# Nanobody substitutions against a Synechococcus methyltransferase domain-containing protein

Target sequence: MTYVLGTHSEELERLGRQHQIWQAEAMAAWDKAGFKSGDRLLDLGCGPGFASFDLAKRVGSTGQVLGIDQSPSYITYLNKQAAELQLPQLKA

Starting nanobody (VHH): QVQLVESGGGLVQPRGSLRLSCAASGFTILYSPMSWYRQAPGKEREMVSTILISVDITNYSDSVKGRFTISRDNAKNTVYLHMNSLKPEDTAVYYCNARLLDNNPWGQGTQVTVSS

Here is the predicted structure of the unmutated complex.
Amino acid sequence: MTYVLGTHSEELERLGRQHQIWQAEAMAAWDKAGFKSGDRLLDLGCGPGFASFDLAKRVGSTGQVLGIDQSPSYITYLNKQAAELQLPQLKA
Amino acid sequence: QVQLVESGGGLVQPRGSLRLSCAASGFTILYSPMSWYRQAPGKEREMVSTILISVDITNYSDSVKGRFTISRDNAKNTVYLHMNSLKPEDTAVYYCNARLLDNNPWGQGTQVTVSS
Repeated sequence: MTYVLGTHSEELERLGRQHQIWQAEAMAAWDKAGFKSGDRLLDLGCGPGFASFDLAKRVGSTGQVLGIDQSPSYITYLNKQAAELQLPQLKA
Repeated sequence: QVQLVESGGGLVQPRGSLRLSCAASGFTILYSPMSWYRQAPGKEREMVSTILISVDITNYSDSVKGRFTISRDNAKNTVYLHMNSLKPEDTAVYYCNARLLDNNPWGQGTQVTVSS
């Protein structure tokens, strides 16, 4: 599927809205999987990091979340936001 | 047109309080990190607080923890900085910033002066 190019605020909004739609269901699945403080997790296809940020909160500063994505611009964005939000457990 | 407009600055006594506002237009504050920065004369701009609403994360620099609170009103597309227990070292121009994908818009700044 060809990615539809829009303004950067429109793209971030689209991805954030999609994350918001599934956020509660994802959290419930992570609960059932037993994800907890201190875990080391992989977020495949992390995009600009919405799910990665949720996971970073769950594992805490003693855990790790590694985001993986083909897009260098998403990776750069995610790493910068992780630093600004003081989430050392999160990197991509 | 993306725009951030800060307001609420002024002159305040030590241990006083102020609330700064950052009204955003052209994008929604729900999905991008929104930050307050400040710059005192002769110093580098420094982060004060950041909020990412969609995942309910807030962060504060050590110099303001326990005294400042970042909040928002989603209906007004506005972020606030509630500043309490103000000290002369909090004197600075306060800037609002948004982290869009490869565009990081800034507001014009609002001056906060805490009398010594």

The site on this Synechococcus protein was largely helical. The binder's CDR1 lay against target E13 to Q20, CDR2 against F53 to K57 and L85, and CDR3 against H8 to L12 and Y74 to E84. Numbering is sequential along each chain and follows no antibody scheme.

All structures and binding outcomes here were computed, and none comes from an assay. Each round altered the baseline, meaning the best design up to that point.

## 1. Y31F

Binder Y31 in CDR1 packed against target E13, G16, R17, Q20 and F50 and hydrogen-bonded to Q20. Y31F: no predicted change in binding, and the baseline stood. Phenylalanine kept the packing without the hydrogen bond, suggesting that the ring mattered more than its hydroxyl.

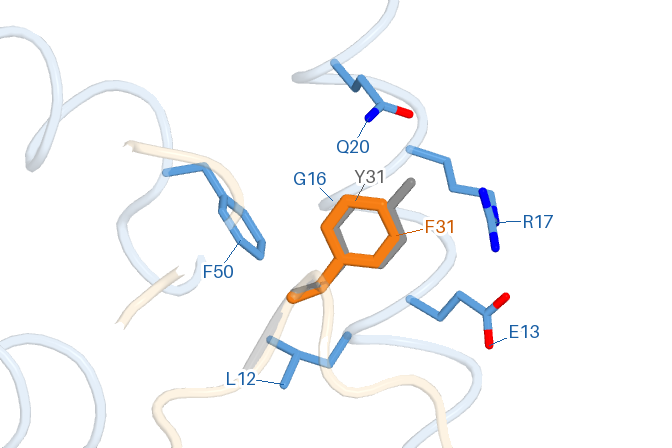
Y31F (old side chain gray, new orange) with target L12, E13, G16, R17, Q20 and F50 (blue). Dashes in these pictures mark polar contacts in a single prediction; some don't hold up in repeat predictions, and the text doesn't count them.

## 2. T50L, D56T, R99S and L101F

In CDR2, binder T50 touched target L85, and the D56 backbone bonded to K57. In CDR3, R99 contacted target Y77 and Q81 and formed a salt bridge with E84, close to the like-charged K80. Binder L101 lay against target H8, E11, L12, Y74 and Y77.

The variant seemed, in the model, to bind less strongly than the baseline and was dropped. L50 and T56 kept the old contacts, S99 reduced the salt bridge to a hydrogen bond, and F101 exchanged target E11 and L12 for S73. No single substitution could be blamed.

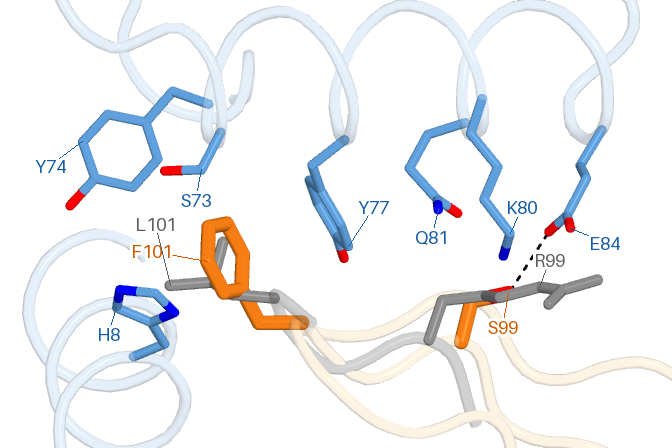
L101F and R99S with target H8, S73, Y74, Y77, K80, Q81 and E84.

## 3. T28L

Binder T28 in CDR1 rested on target E13. For predicted binding, T28L made the design inferior to the baseline. Leucine touched the same residue and added nothing, and a purely hydrophobic group may suit a charged neighbour poorly.

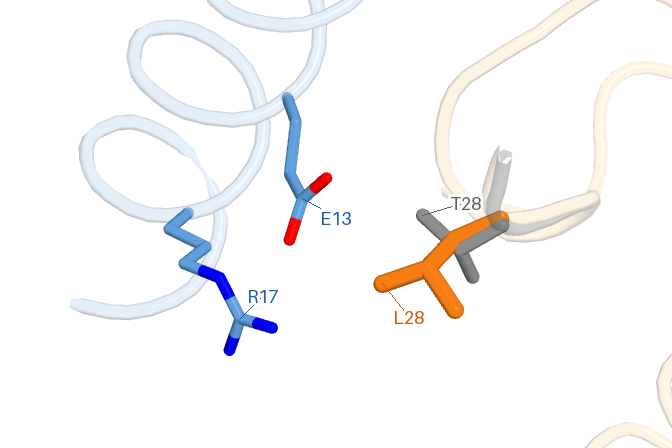
T28L with target E13 and R17.

## 4. S54L

Binder S54 in CDR2 bonded to target Q23 through its backbone. S54L tended to leave modelled binding alone and was not kept. Leucine retained that bond and reached target G16, H19, Q20 and F50. There was apparently room for it, but the extra contact brought no benefit.

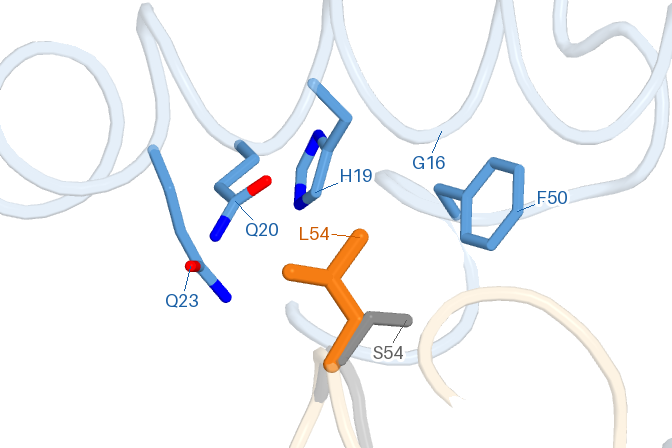
S54L with target G16, H19, Q20, Q23 and F50.

## 5. F27V

Binder F27 in CDR1 only grazed target S9. The predicted interface with F27V was likely worse than the baseline's. Valine made no lasting contact, and neighbouring T28 came off target E13. The larger ring may have supported the loop.

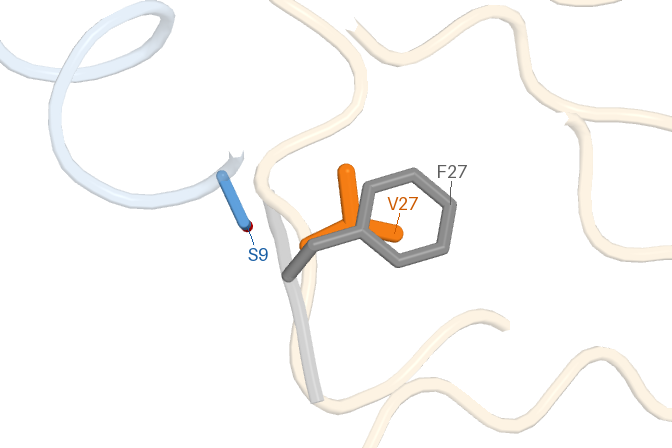
F27V with target S9.

## 6. S32K

Binder S32 in CDR1 brushed target L12 and Y77. After S32K, the binder was expected to lose affinity relative to the baseline. Lysine packed on target L12 and formed a salt bridge with E13, but binder T28 and L100 lost their packing on E13 and S9. The new charge pair perhaps came at its neighbours' expense.

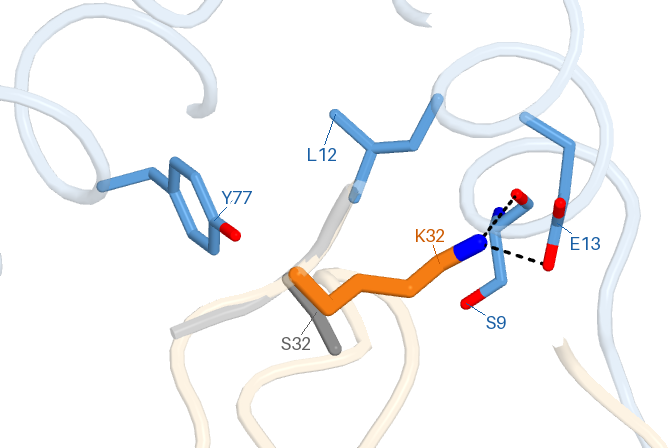
S32K with target S9, L12, E13 and Y77.

## 7. F27W

Binder F27 had only its faint contact with target S9. F27W: a better predicted binder, and the new baseline.

Tryptophan packed against target L5, L12 and E13. The binder's first residues also met the target's N-terminal loop, with a backbone hydrogen bond between binder V2 and target Y3. Some contacts lapsed, including binder Y31 with target F50. The broad indole probably reached hydrophobic surface that phenylalanine and valine could not.

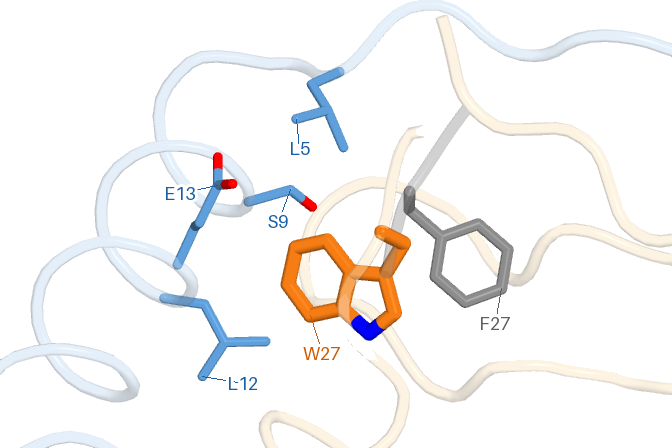
F27W with target L5, S9, L12 and E13.

## 8. S54A

Binder S54 still made its backbone bond to target Q23. The S54A variant appeared to bind less strongly than the baseline in the prediction. Alanine touched target F50, but the Q23 bond disappeared and binder W27 left target L5 and L12. Leucine had kept the Q23 bond, so local backbone placement may have mattered more than the serine hydroxyl.

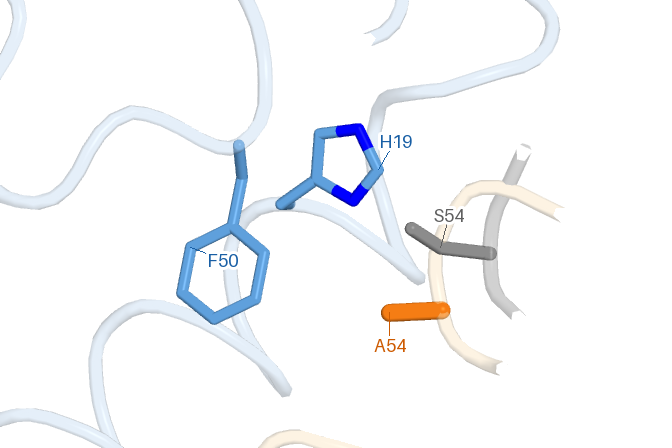
S54A with target H19 and F50.

## 9. S32A

Binder S32 now just skimmed target Y77. S32A presumably left the design inferior to the baseline in computed binding. Alanine made only faint contact with target L12 and Y77, while binder L30 lost target Q20 and L100 lost its packing on S9. With lysine also unfavourable, serine may have helped to shape the loop.

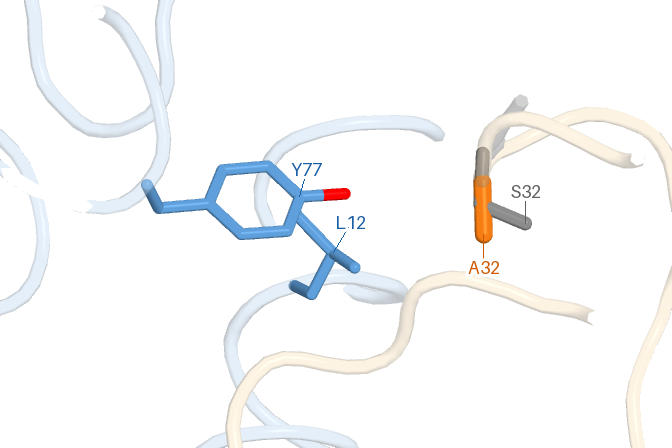
S32A with target L12 and Y77.

## 10. Y31T

Binder Y31 covered target E13, G16 and R17 and hydrogen-bonded to Q20. Y31T sharply worsened predicted binding. Threonine reached only E13 and G16, and binder W27 slipped off target L12 and E13. Glycine leaves a shallow hollow on a helix, which a flat ring probably covers better than a short, branched side chain.

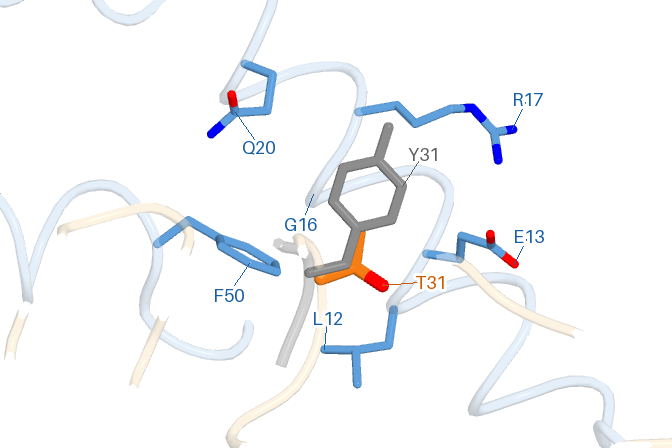
Y31T with target L12, E13, G16, R17, Q20 and F50.

## 11. N103M

Binder N103 in CDR3 hydrogen-bonded to the backbone of target V4. With N103M, the modelled interface was likely far worse than the baseline's. Methionine packed on target L5 but could not replace the amide's bond. Binder W27 lost L5, and binder Q1 and Q3 lost target T2, so the asparagine may have pinned the target's N-terminal loop in place.

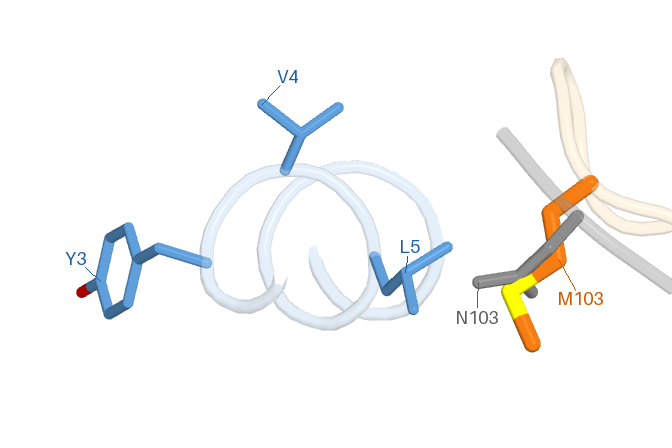
N103M with target Y3, V4 and L5.

## 12. L30T

Binder L30 in CDR1 leaned on target Q20. After L30T, the prediction showed a loss in affinity relative to the baseline. Threonine hardly reached Q20, and binder W27 lost target L12 and E13. Leucine's length probably helped to seat the loop along the helix.

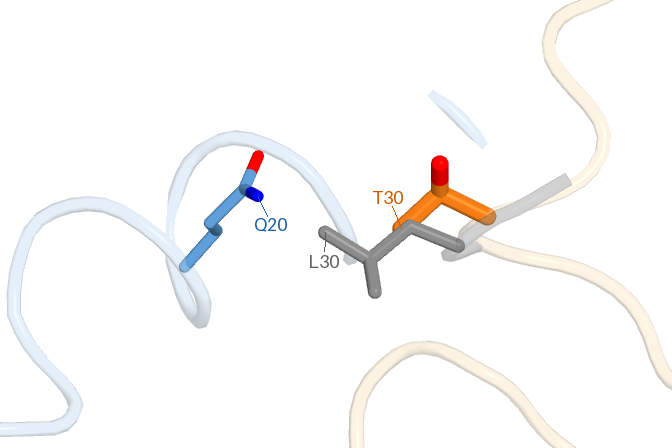
L30T with target Q20.

## 13. L101M

Binder L101 sat among target H8, L12, Y74 and Y77, with a backbone bond to S9. L101M: a better binder by prediction, carried forward as the baseline.

Methionine packed on target H8, S73, Y74 and Y77. The backbone bond to target S9 passed to binder L100, and D102 gained a hydrogen bond to target H8. A flexible, unbranched chain may fit between these rings more easily than leucine.

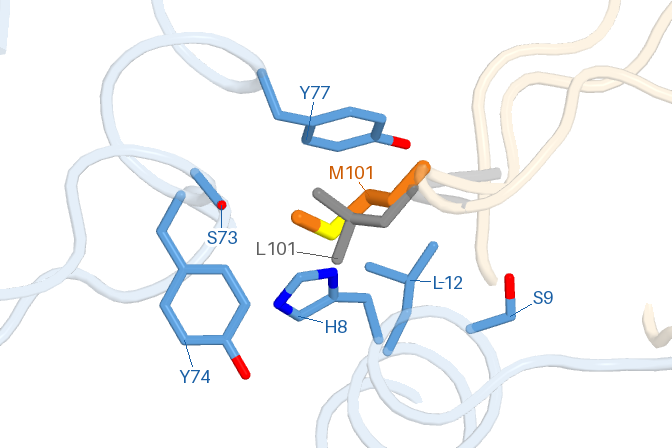
L101M with target H8, S9, L12, S73, Y74 and Y77.

## 14. Y31R

Binder Y31 lay across target E13, G16, R17 and Q20, hydrogen-bonding to the last. In the model, the Y31R variant seemed to bind far less strongly than the baseline. Arginine kept the Q20 bond and formed a salt bridge with E13, but placed a positive charge beside R17. Binder W27 also lost target L5 and L12. Repulsion and the missing aromatic ring plausibly outweighed the salt bridge.

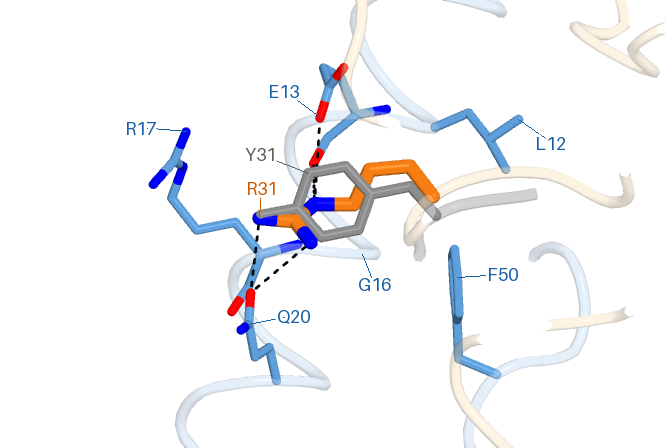
Y31R with target L12, E13, G16, R17, Q20 and F50.

## 15. W27F, S32A, R99D and M101L

Binder W27 packed on target L5, L12 and E13, while S32 grazed L12 and Y77. Binder R99 contacted target Y77, Q81 and E84 near K80, and M101 touched H8, S73, Y74 and Y77.

Together, the substitutions made the design inferior to the baseline in predicted binding. D99 formed a salt bridge with target K80, but F27 had no stable contact, A32 remained marginal and L101 traded target S73 for L12. The set undid both earlier gains and included the unfavourable S32A, so it said little about aspartate at 99.

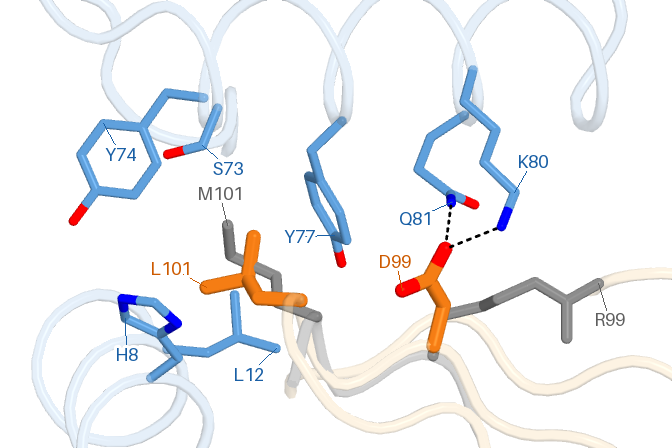
M101L and R99D with target H8, L12, S73, Y74, Y77, K80 and Q81.

## 16. P33R

Binder P33 in CDR1 rested against target Q81. P33R tended to worsen computed binding and was set aside. Arginine packed on target Q81, E84 and L85, hydrogen-bonding to Q81 and forming a salt bridge with E84. However, binder W27 lost target L12 and E13. Binder R99 already paired with E84 in the baseline, so a second arginine may have concentrated too much positive charge there.

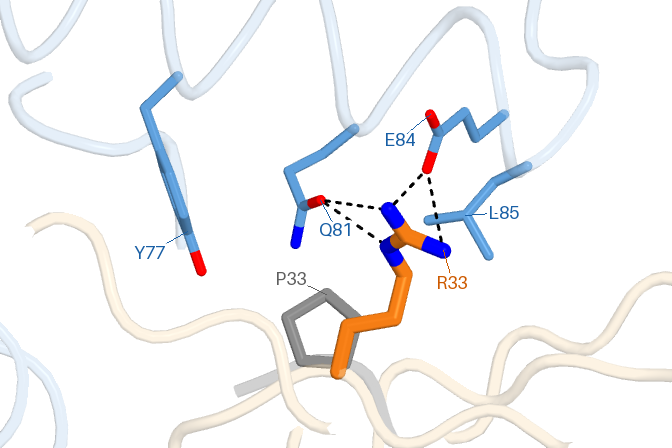
P33R with target Y77, Q81, E84 and L85.

## 17. D56Y

Binder D56 in CDR2 made only glancing contact with target K57. The predicted interface for D56Y was likely much worse than the baseline's. Tyrosine's contact was equally faint, and binder W27 again lost target L12 and E13. Removing a negative charge near the lysine may have contributed, but the local contacts did not explain so large a drop.

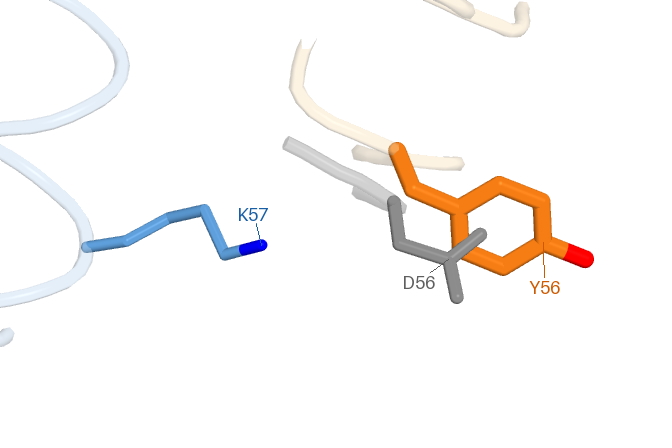
D56Y with target K57.

## 18. P33R, V55S, R99Q and N104D

Binder P33 touched target Q81, and V55 in CDR2 packed on F53 and D54 with a backbone bond to K57. Binder R99 contacted target Y77 and Q81 and paired with E84 near K80, while N104 in CDR3 had no consistent partner.

After these substitutions, the binder showed a predicted gain in affinity and became the baseline. R33 hydrogen-bonded to target Q81 and packed on Q81, E84 and L85, this time without a salt bridge. S55 kept target F53 and K57 and added hydrogen bonds to D54. Q99 retained the backbone bond to target Y77 and the packing on Q81, and D104 formed a salt bridge with K80.

Removing R99 may have eased repulsion from target K80 and accommodated R33, which had been unfavourable alone. The gain could be credited only to the set.

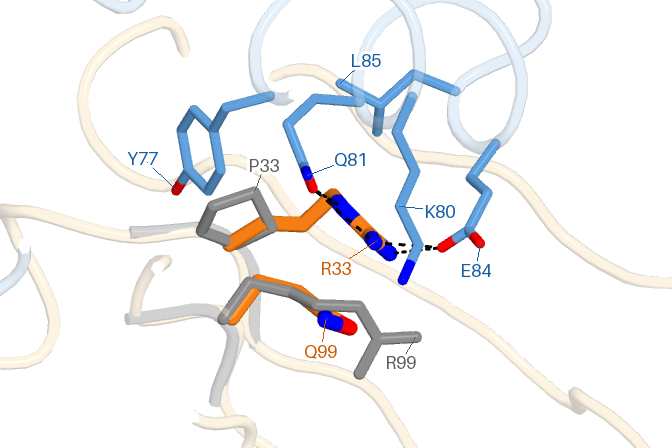
R99Q and P33R with target Y77, K80, Q81, E84 and L85.

## 19. L30V, Y31V, S54L and I57V

Binder L30 and Y31 together covered target E13, G16, R17 and Q20. In CDR2, the S54 backbone bonded to target Q23, and I57 packed on F53, K57, L85 and L87.

L30V, Y31V, S54L and I57V: a far worse predicted binder, which was discarded. The variant could not be placed reliably on the target, so its contacts were unknown. Shortening residues 30 and 31 had each been unfavourable before, making them plausible but unproven causes.

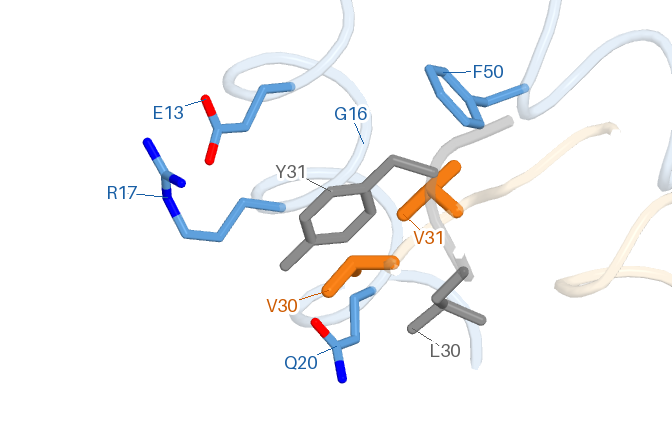
Y31V and L30V, laid onto the earlier design's pose, with target E13, G16, R17, Q20 and F50.

## The best design

The round 18 design was best overall, carrying F27W, P33R, V55S, R99Q, L101M and N104D. It had a confidently modelled interface and was predicted to bind far better than the starting nanobody.

Final sequence: QVQLVESGGGLVQPRGSLRLSCAASGWTILYSRMSWYRQAPGKEREMVSTILISSDITNYSDSVKGRFTISRDNAKNTVYLHMNSLKPEDTAVYYCNAQLMDNDPWGQGTQVTVSS

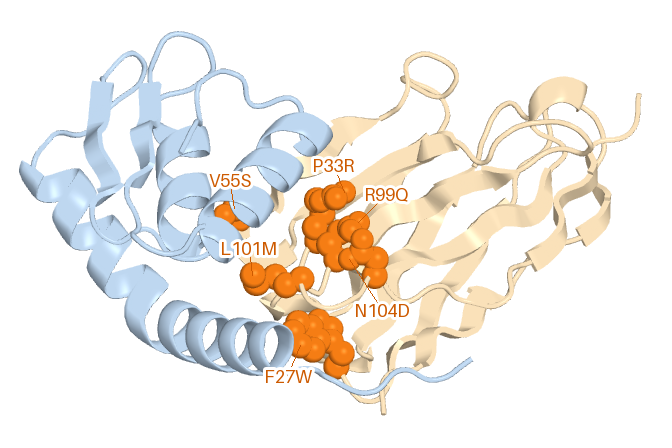
The final complex, with the target pale blue, the binder pale orange and side chains that differ from the start as orange spheres.

## What the predictions favor

The predictions favored large rings in CDR1: tryptophan at binder 27 against target L5, L12 and E13, and tyrosine or phenylalanine at 31 over G16. Leucine at 30 and serine at 32 were worth keeping. In CDR3, they favored methionine at 101 among target H8, Y74 and Y77, and asparagine at 103 for the V4 backbone.

Hydrophobic binder L52 and I57 covered target F53 and L85, though neither was tested alone. Arginine at 33, serine at 55, glutamine at 99 and aspartate at 104 were supported only as a group, supplying polar partners for target D54, K80 and Q81.

The predictions argued against shrinking binder 27, 30 or 31, placing positive charge at 31 or 32, and using leucine at 28, alanine at 54, tyrosine at 56 or methionine at 103. A new salt bridge was no guarantee of a gain, and many unfavourable substitutions loosened binder W27's packing even from a distance.